# Minibinder variants against the Nannocystis abasic site processing protein

Target, the abasic site processing protein from Nannocystis: MCGRYTLTTPDLEALARVVQAEISPQLRAEYRPRYNIAPTQPTTIVCEEPEEGRRLELGVWGLHLAGGRPGAQINVRAETAATAPSSREVFARGRCGVLADGFYEWSGPKEHRRPHWFHTPGGRLIVFAGIYKDVRDEETGEVKRHFAILTTGANHTVGRHHDRMPAIVPRGQLGRWLAPLPRTTNMAERTALAHLLGPAPDDMLVDTPVSTRVNSPRFDEPACLEPEPTLIDEVSEPPRRRTK

Starting minibinder, 94 residues: MTKQERMFEDFKEELREDFSELKGYKRKLQRLEKKGDPKDLKEIKFLRIIIRFGLKGAKSYADDFVYELKYLGDEKIAKEAKEFFKEQMDDFFA

In silico complex, binder last:
Amino acid sequence: MCGRYTLTTPDLEALARVVQAEISPQLRAEYRPRYNIAPTQPTTIVCEEPEEGRRLELGVWGLHLAGGRPGAQINVRAETAATAPSSREVFARGRCGVLADGFYEWSGPKEHRRPHWFHTPGGRLIVFAGIYKDVRDEETGEVKRHFAILTTGANHTVGRHHDRMPAIVPRGQLGRWLAPLPRTTNMAERTALAHLLGPAPDDMLVDTPVSTRVNSPRFDEPACLEPEPTLIDEVSEPPRRRTK
Amino acid sequence: MTKQERMFEDFKEELREDFSELKGYKRKLQRLEKKGDPKDLKEIKFLRIIIRFGLKGAKSYADDFVYELKYLGDEKIAKEAKEFFKEQMDDFFA
Repeated sequence: MCGRYTLTTPDLEALARVVQAEISPQLRAEYRPRYNIAPTQPTTIVCEEPEEGRRLELGVWGLHLAGGRPGAQINVRAETAATAPSSREVFARGRCGVLADGFYEWSGPKEHRRPHWFHTPGGRLIVFAGIYKDVRDEETGEVKRHFAILTTGANHTVGRHHDRMPAIVPRGQLGRWLAPLPRTTNMAERTALAHLLGPAPDDMLVDTPVSTRVNSPRFDEPACLEPEPTLIDEVSEPPRRRTK
Repeated sequence: MTKQERMFEDFKEELREDFSELKGYKRKLQRLEKKGDPKDLKEIKFLRIIIRFGLKGAKSYADDFVYELKYLGDEKIAKEAKEFFKEQMDDFFA
């Protein structure tokens, strides 16, 4: 399960140029480098509206799906998101891109889980595929976008530690991923979009073991990214992964 | 009718609609496979993907429905829902 990720660049204007999007006023006011993005937190997503165009904006990580499991979902399997009754309308109406340059997965037995930071060389932008819907905040009346990250089977790099990974929108496919679908869609149309979302190439990501400081979601500092070789990690085999 | 009984009727209707659509794709796949035209290879491959994703979606939905009914304490309808889903799958692969 992808439960933590990073977007470390201070340069919001560069992000906007790469994804060819305008920046919402709320994002411009709140944007900062993030080293330990966790569920419930607002973060940077890209959405496209038919008449408003493509925008970078704040999305809240955690999505309620009617008719699905109780509670907010932070991940939804790409293989089922497009077709399951609980998610397919959200998939059809609210696809987004989740901007990132890396993510964490914890590996090993429960008492010895170690965080691994999977990240792009040089901090190059990657875009996770997401689905969202707009939710009215009962206290403020404000409408906020809530999202979940889609997952796929892990590639070899991530697969040493976990059997799933975030689905990464392939280079050049962001426009197709974000483009609105007709009001009524069939299973074939939604499947075509979900099928874009296979495991990322094995060489896209570097695996860096990091300290357990990232375990606390409140610790969101550059130190999260520092490699932490330990004597145990250097001399022992990786823990065997649990079957799901 | 109870709330859980209404939920179960809606669940059955939704799955019937899904399997009806999936059967349409299966029939098209079978027709193209029988023709054997090399021009259809991309469409055949894609139809297989549609069916695979659709079946996974239907299973995920049924699993979540059974989980909800067990959470609500209605083991009888949960068992019936599992059986209904199995019947839909058996019919699809018949």

The site on the target combines a helical patch, which includes M187, A188, T191, A192, A194 and H195, with loop residues from G67 to P70 and from A78 to S86, and with the helical residue R88. In the starting design, binder helix 1 faces target P85, R88, M187 and A188, while binder helix 2 runs from the helical patch across to the loops.

All structures and binding outcomes here come from computation, not from measurement. Each design makes one replacement in the working design, meaning the best sequence up to that point, and is compared with it.

## 1. F46T

Variant F46T has lower predicted affinity for the target than the working design. On binder helix 2, F46 lies against target A188, T191 and A192, whereas threonine keeps no lasting contact. The short, polar side chain probably cannot reach this largely nonpolar surface. F46 stays.

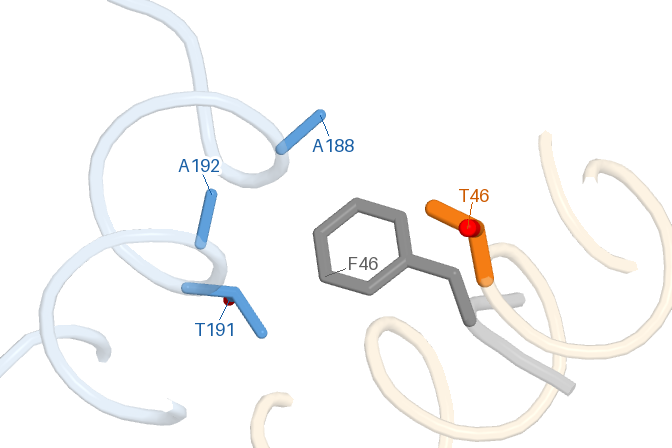
F46T beside target A188, T191 and A192, with the old side chain in gray, the new one in orange and target residues in blue. Dashes in these pictures mark polar contacts in a single prediction; some don't hold up in repeat predictions, and the text doesn't count them.

## 2. D18Q

Relative to the working design, D18Q makes the modelled interaction much weaker. D18, on binder helix 1, forms a salt bridge with target R88, and with glutamine the binder cannot be placed reliably. Glutamine is both neutral and longer, so this design alone cannot separate charge from fit. The replacement is dropped.

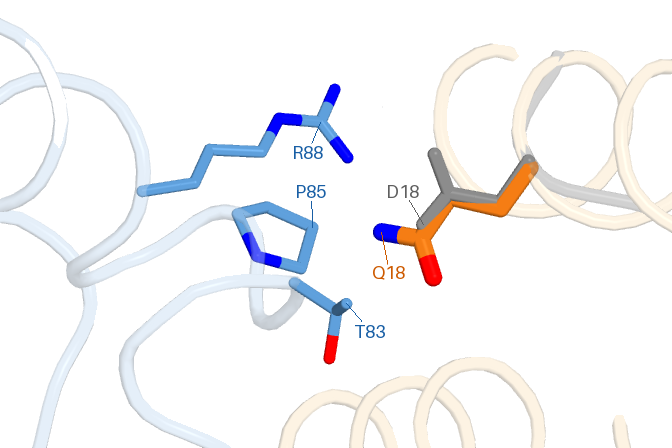
D18Q laid onto the earlier design's pose, with target T83, P85 and R88.

## 3. K56A

The prediction for K56A is greatly improved binding. Lysine and alanine alike only graze target E79 and T80 from binder helix 2, so the contacts do not explain the gain. Alanine may help by favoring the helix and removing a long, flexible side chain from the edge of the interface. K56A enters the working design.

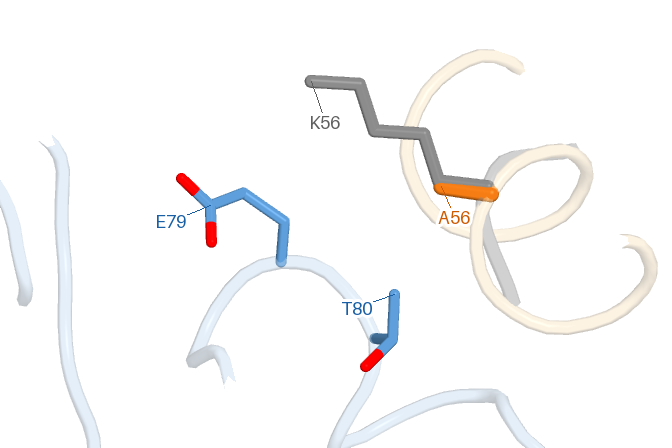
K56A with target E79 and T80.

## 4. E68K

Swapped into the working design, E68K boosts predicted binding. On binder helix 2, glutamate makes marginal contact with target G68, while lysine brushes both G67 and G68. In models of the updated design, the lysine also hydrogen-bonds to the backbone of target G68. Its ability to donate to a backbone carbonyl, which glutamate lacks, may account for the gain. E68K is carried forward.

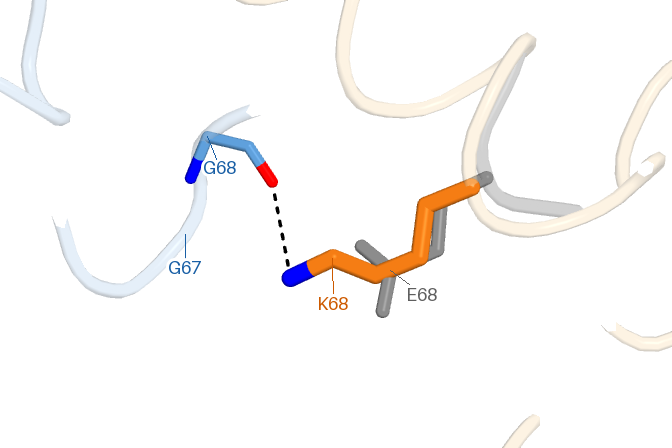
E68K with target G67 and G68.

## 5. E21K

If E21K is introduced, binding is expected to suffer badly. E21, on binder helix 1, rests against target M187 and hydrogen-bonds to its backbone. The lysine variant yields no dependable binding arrangement. A plausible reason is that glutamate accepts a hydrogen bond from a backbone NH, a role lysine cannot fill. E21 stays.

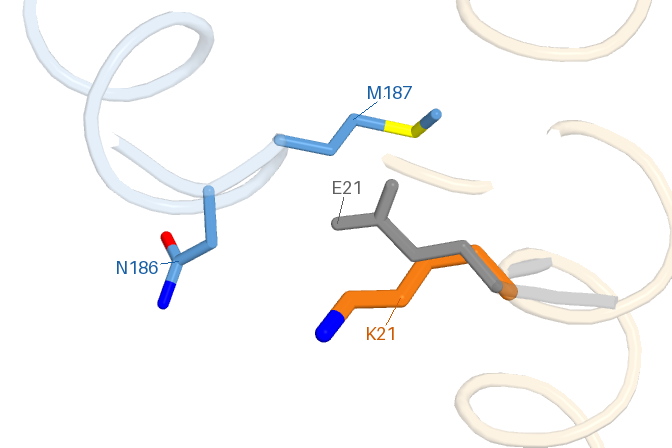
E21K laid onto the earlier design's pose, with target N186 and M187.

## 6. E14Y

Variant E14Y has far lower computed affinity than the working design. E14, on binder helix 1, touches target P85 and forms a salt bridge with target R88. Tyrosine preserves the proline contact but loses the salt bridge, which suggests that the negative charge matters more here than nonpolar surface. E14 is retained.

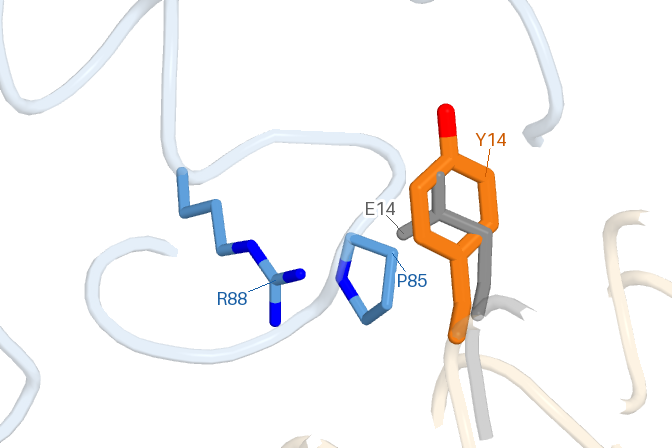
E14Y with target P85 and R88.

## 7. A56I

Relative to the working design, A56I weakens the predicted interaction. Alanine on binder helix 2 only skims target E79 and T80, whereas isoleucine presses against E79. A branched, nonpolar group may crowd that acidic residue or shield it from water. Alanine outranks both lysine and isoleucine, consistent with a preference for small size, and it stays.

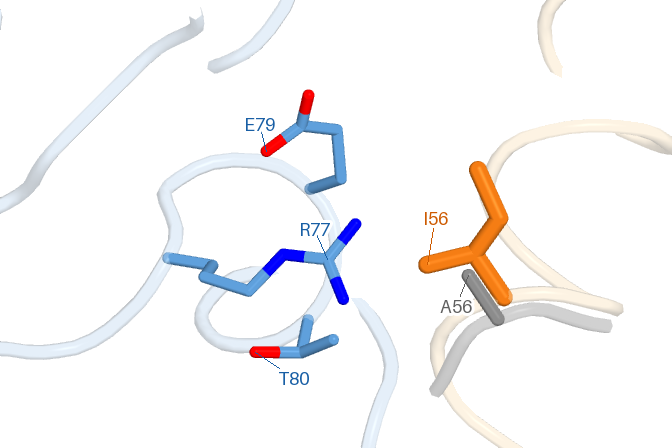
A56I with target R77, E79 and T80.

## 8. D18S

For D18S, the model gives improved binding. Serine on binder helix 1 exchanges the aspartate's salt bridge to target R88 for a hydrogen bond. Meanwhile binder E17 gains a salt bridge with R88, and binder Y61 comes against target S86. Taken with the glutamine result, this suggests that position 18 suits a short polar side chain, while a neighbor can supply the charge. D18S joins the working design.

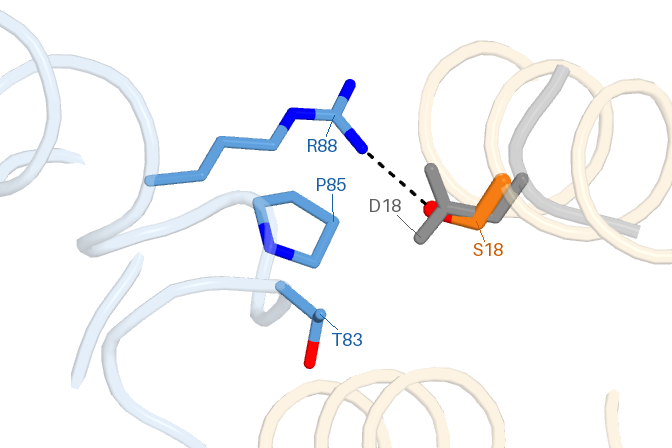
D18S with target T83, P85 and R88.

## 9. E21F

Placed in the working design, E21F severely impairs predicted binding. The glutamate's hydrogen bond and packing with target M187 disappear, and the binder adopts a different pose, with its F21 against target T9, A14, L15, V18 and L125. These contacts lie outside the original site and are no evidence of a better fit. Like lysine, phenylalanine has no side-chain acceptor to stand in for the carboxylate, which may explain both results. E21 remains.

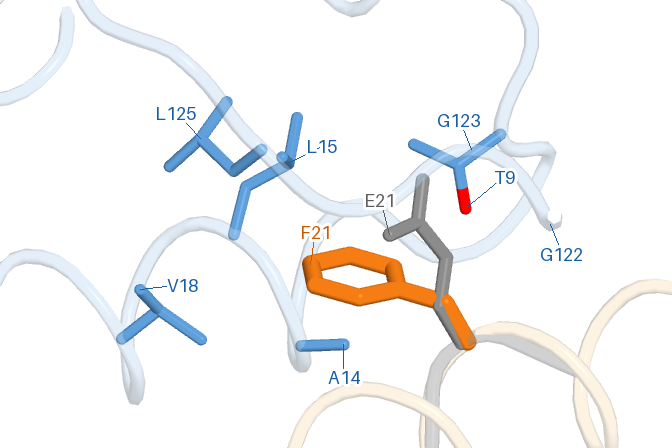
E21F with the old binder laid onto the new pose, near target T9, A14, L15, V18 and L125.

## 10. G54N

With G54N introduced, the computed result is a large loss of binding. G54, on binder helix 2, lies just within reach of target T83 and M187, and the asparagine variant has no trustworthy pose. Glycine probably lets the helix approach closely where a larger residue would collide. G54 is kept.

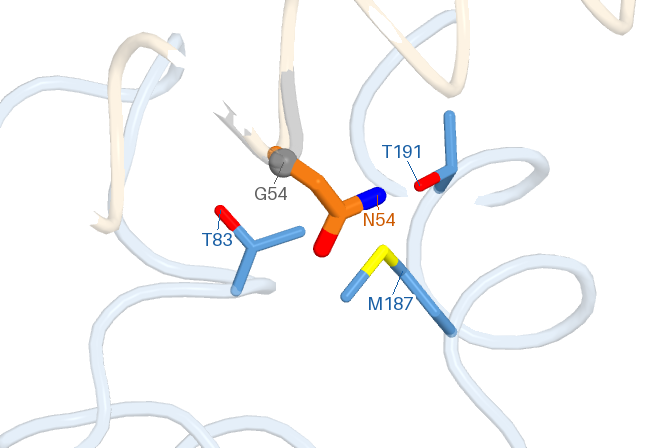
G54N laid onto the earlier design's pose, with target T83, M187 and T191.

## 11. I50V

Variant I50V is similar to the working design in predicted affinity. Both side chains reach from binder helix 2 to target M187, A188 and T191, although binder F46 loses its contact with T191 in the variant. The slightly smaller branched side chain appears to cover the patch adequately. With no clear gain, I50 stays.

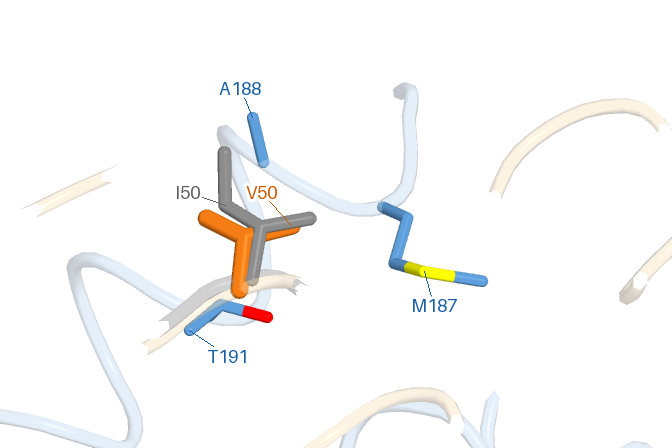
I50V with target M187, A188 and T191.

## 12. F46M

Relative to the working design, F46M makes the modelled interaction neither stronger nor weaker. Methionine on binder helix 2 keeps the contacts with target T191 and A192 but gives up A188. Set beside the threonine result, this suggests that nonpolar reach matters more than an aromatic ring. The working design keeps F46.

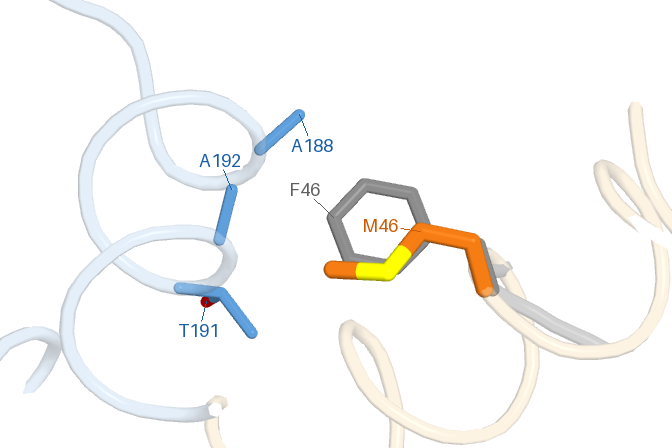
F46M with target A188, T191 and A192.

## 13. F53M

The prediction for F53M is essentially unaltered binding. F53, on binder helix 2, sits against target E79, T191 and A194 and makes a backbone hydrogen bond to target T83. Methionine retains that bond and the A194 contact, so the ring's wider footprint seems to add little. F53M is not adopted.

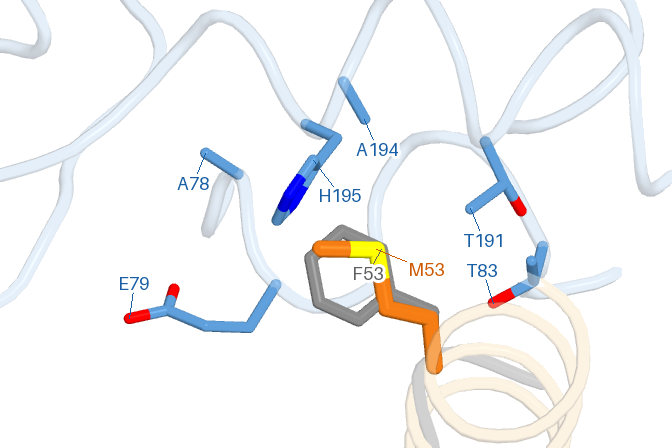
F53M with target A78, E79, T83, T191, A194 and H195.

## 14. I49H

Swapped into the working design, I49H sharply reduces predicted binding. I49, on binder helix 2, leans on target H195, and with histidine the placement of the binder becomes uncertain. A polar, flat ring may be a poor substitute for the aliphatic surface, though there is no reliable structure to show why. I49 is retained.

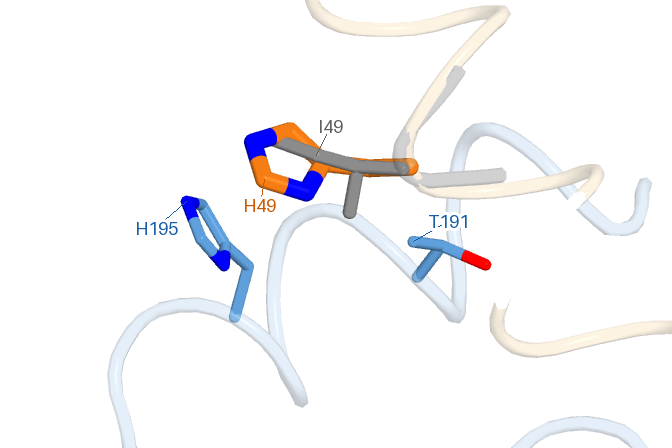
I49H laid onto the earlier design's pose, with target T191 and H195.

## 15. Y25F

If Y25F is introduced, binding is expected to stay about the same. Y25, on binder helix 1, covers target M187 and A188 and hydrogen-bonds to the A188 backbone. Phenylalanine loses the bond but preserves the packing, which implies that the ring does most of the work. Y25 stays.

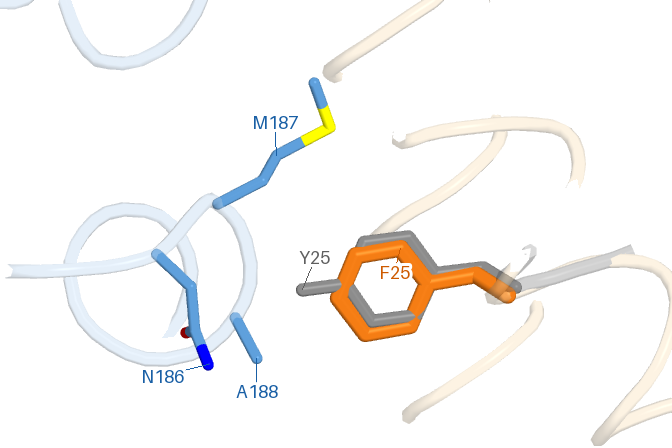
Y25F with target N186, M187 and A188.

## 16. D64P

Variant D64P has about the same computed affinity as the working design. D64, on binder helix 2, contacts target G68 and R69 and forms a salt bridge with R69, while proline keeps only the packing against R69. Binder Y67 also loses target P70, and binder K68 loses its hydrogen bond to the target G68 backbone. The contacts do not explain why these losses, or a residue that usually disrupts helices, are tolerated. D64 is kept.

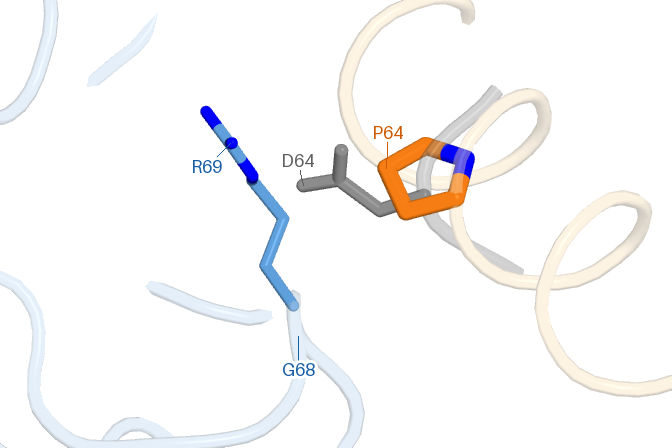
D64P with target G68 and R69.

## 17. S60N

Relative to the working design, S60N leaves the predicted interaction about as strong. Serine and asparagine on binder helix 2 both meet target T80, and in the variant binder F53 also reaches target H195. Either polar residue seems to fit, and the added contact brings no evident benefit. S60 remains.

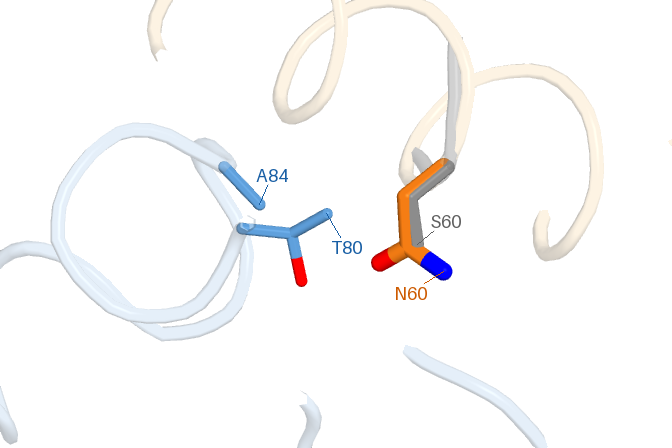
S60N with target T80 and A84.

## The best design and what the target wants

The best design carries K56A+E68K+D18S. It is predicted to bind far better than the starting design, and its interface is modelled with confidence.

Final sequence: MTKQERMFEDFKEELRESFSELKGYKRKLQRLEKKGDPKDLKEIKFLRIIIRFGLAGAKSYADDFVYKLKYLGDEKIAKEAKEFFKEQMDDFFA

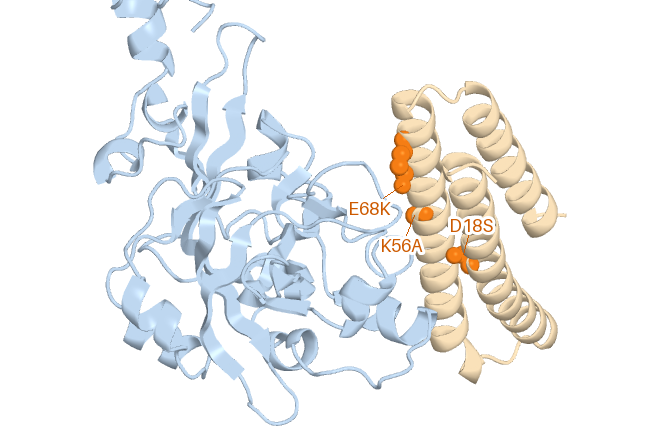
The whole final complex, with the target in pale blue, the binder in pale orange and the side chains of K56A+E68K+D18S as orange spheres.

On binder helix 1, the predictions favor an acidic and polar cluster around target R88, with glutamates at 14 and 17 and a short hydrogen-bonding residue, preferably serine, at 18. They also strongly favor glutamate at binder position 21, facing the backbone of target M187.

Over the target's helical patch, they favor nonpolar binder surface: tyrosine or phenylalanine at 25, phenylalanine or methionine at 46 and 53, isoleucine at 49, and isoleucine or valine at 50. Further along binder helix 2, the preference is for small residues, glycine at 54 and alanine at 56, and for lysine over glutamate at 68. Binder positions 60 and 64 each tolerate the one alternative tried.

The predictions argue against giving up the binder's glutamate at 14 or 21, lengthening the side chain at 18, adding bulk at 54 or 56, and placing polar residues such as threonine at 46 or histidine at 49.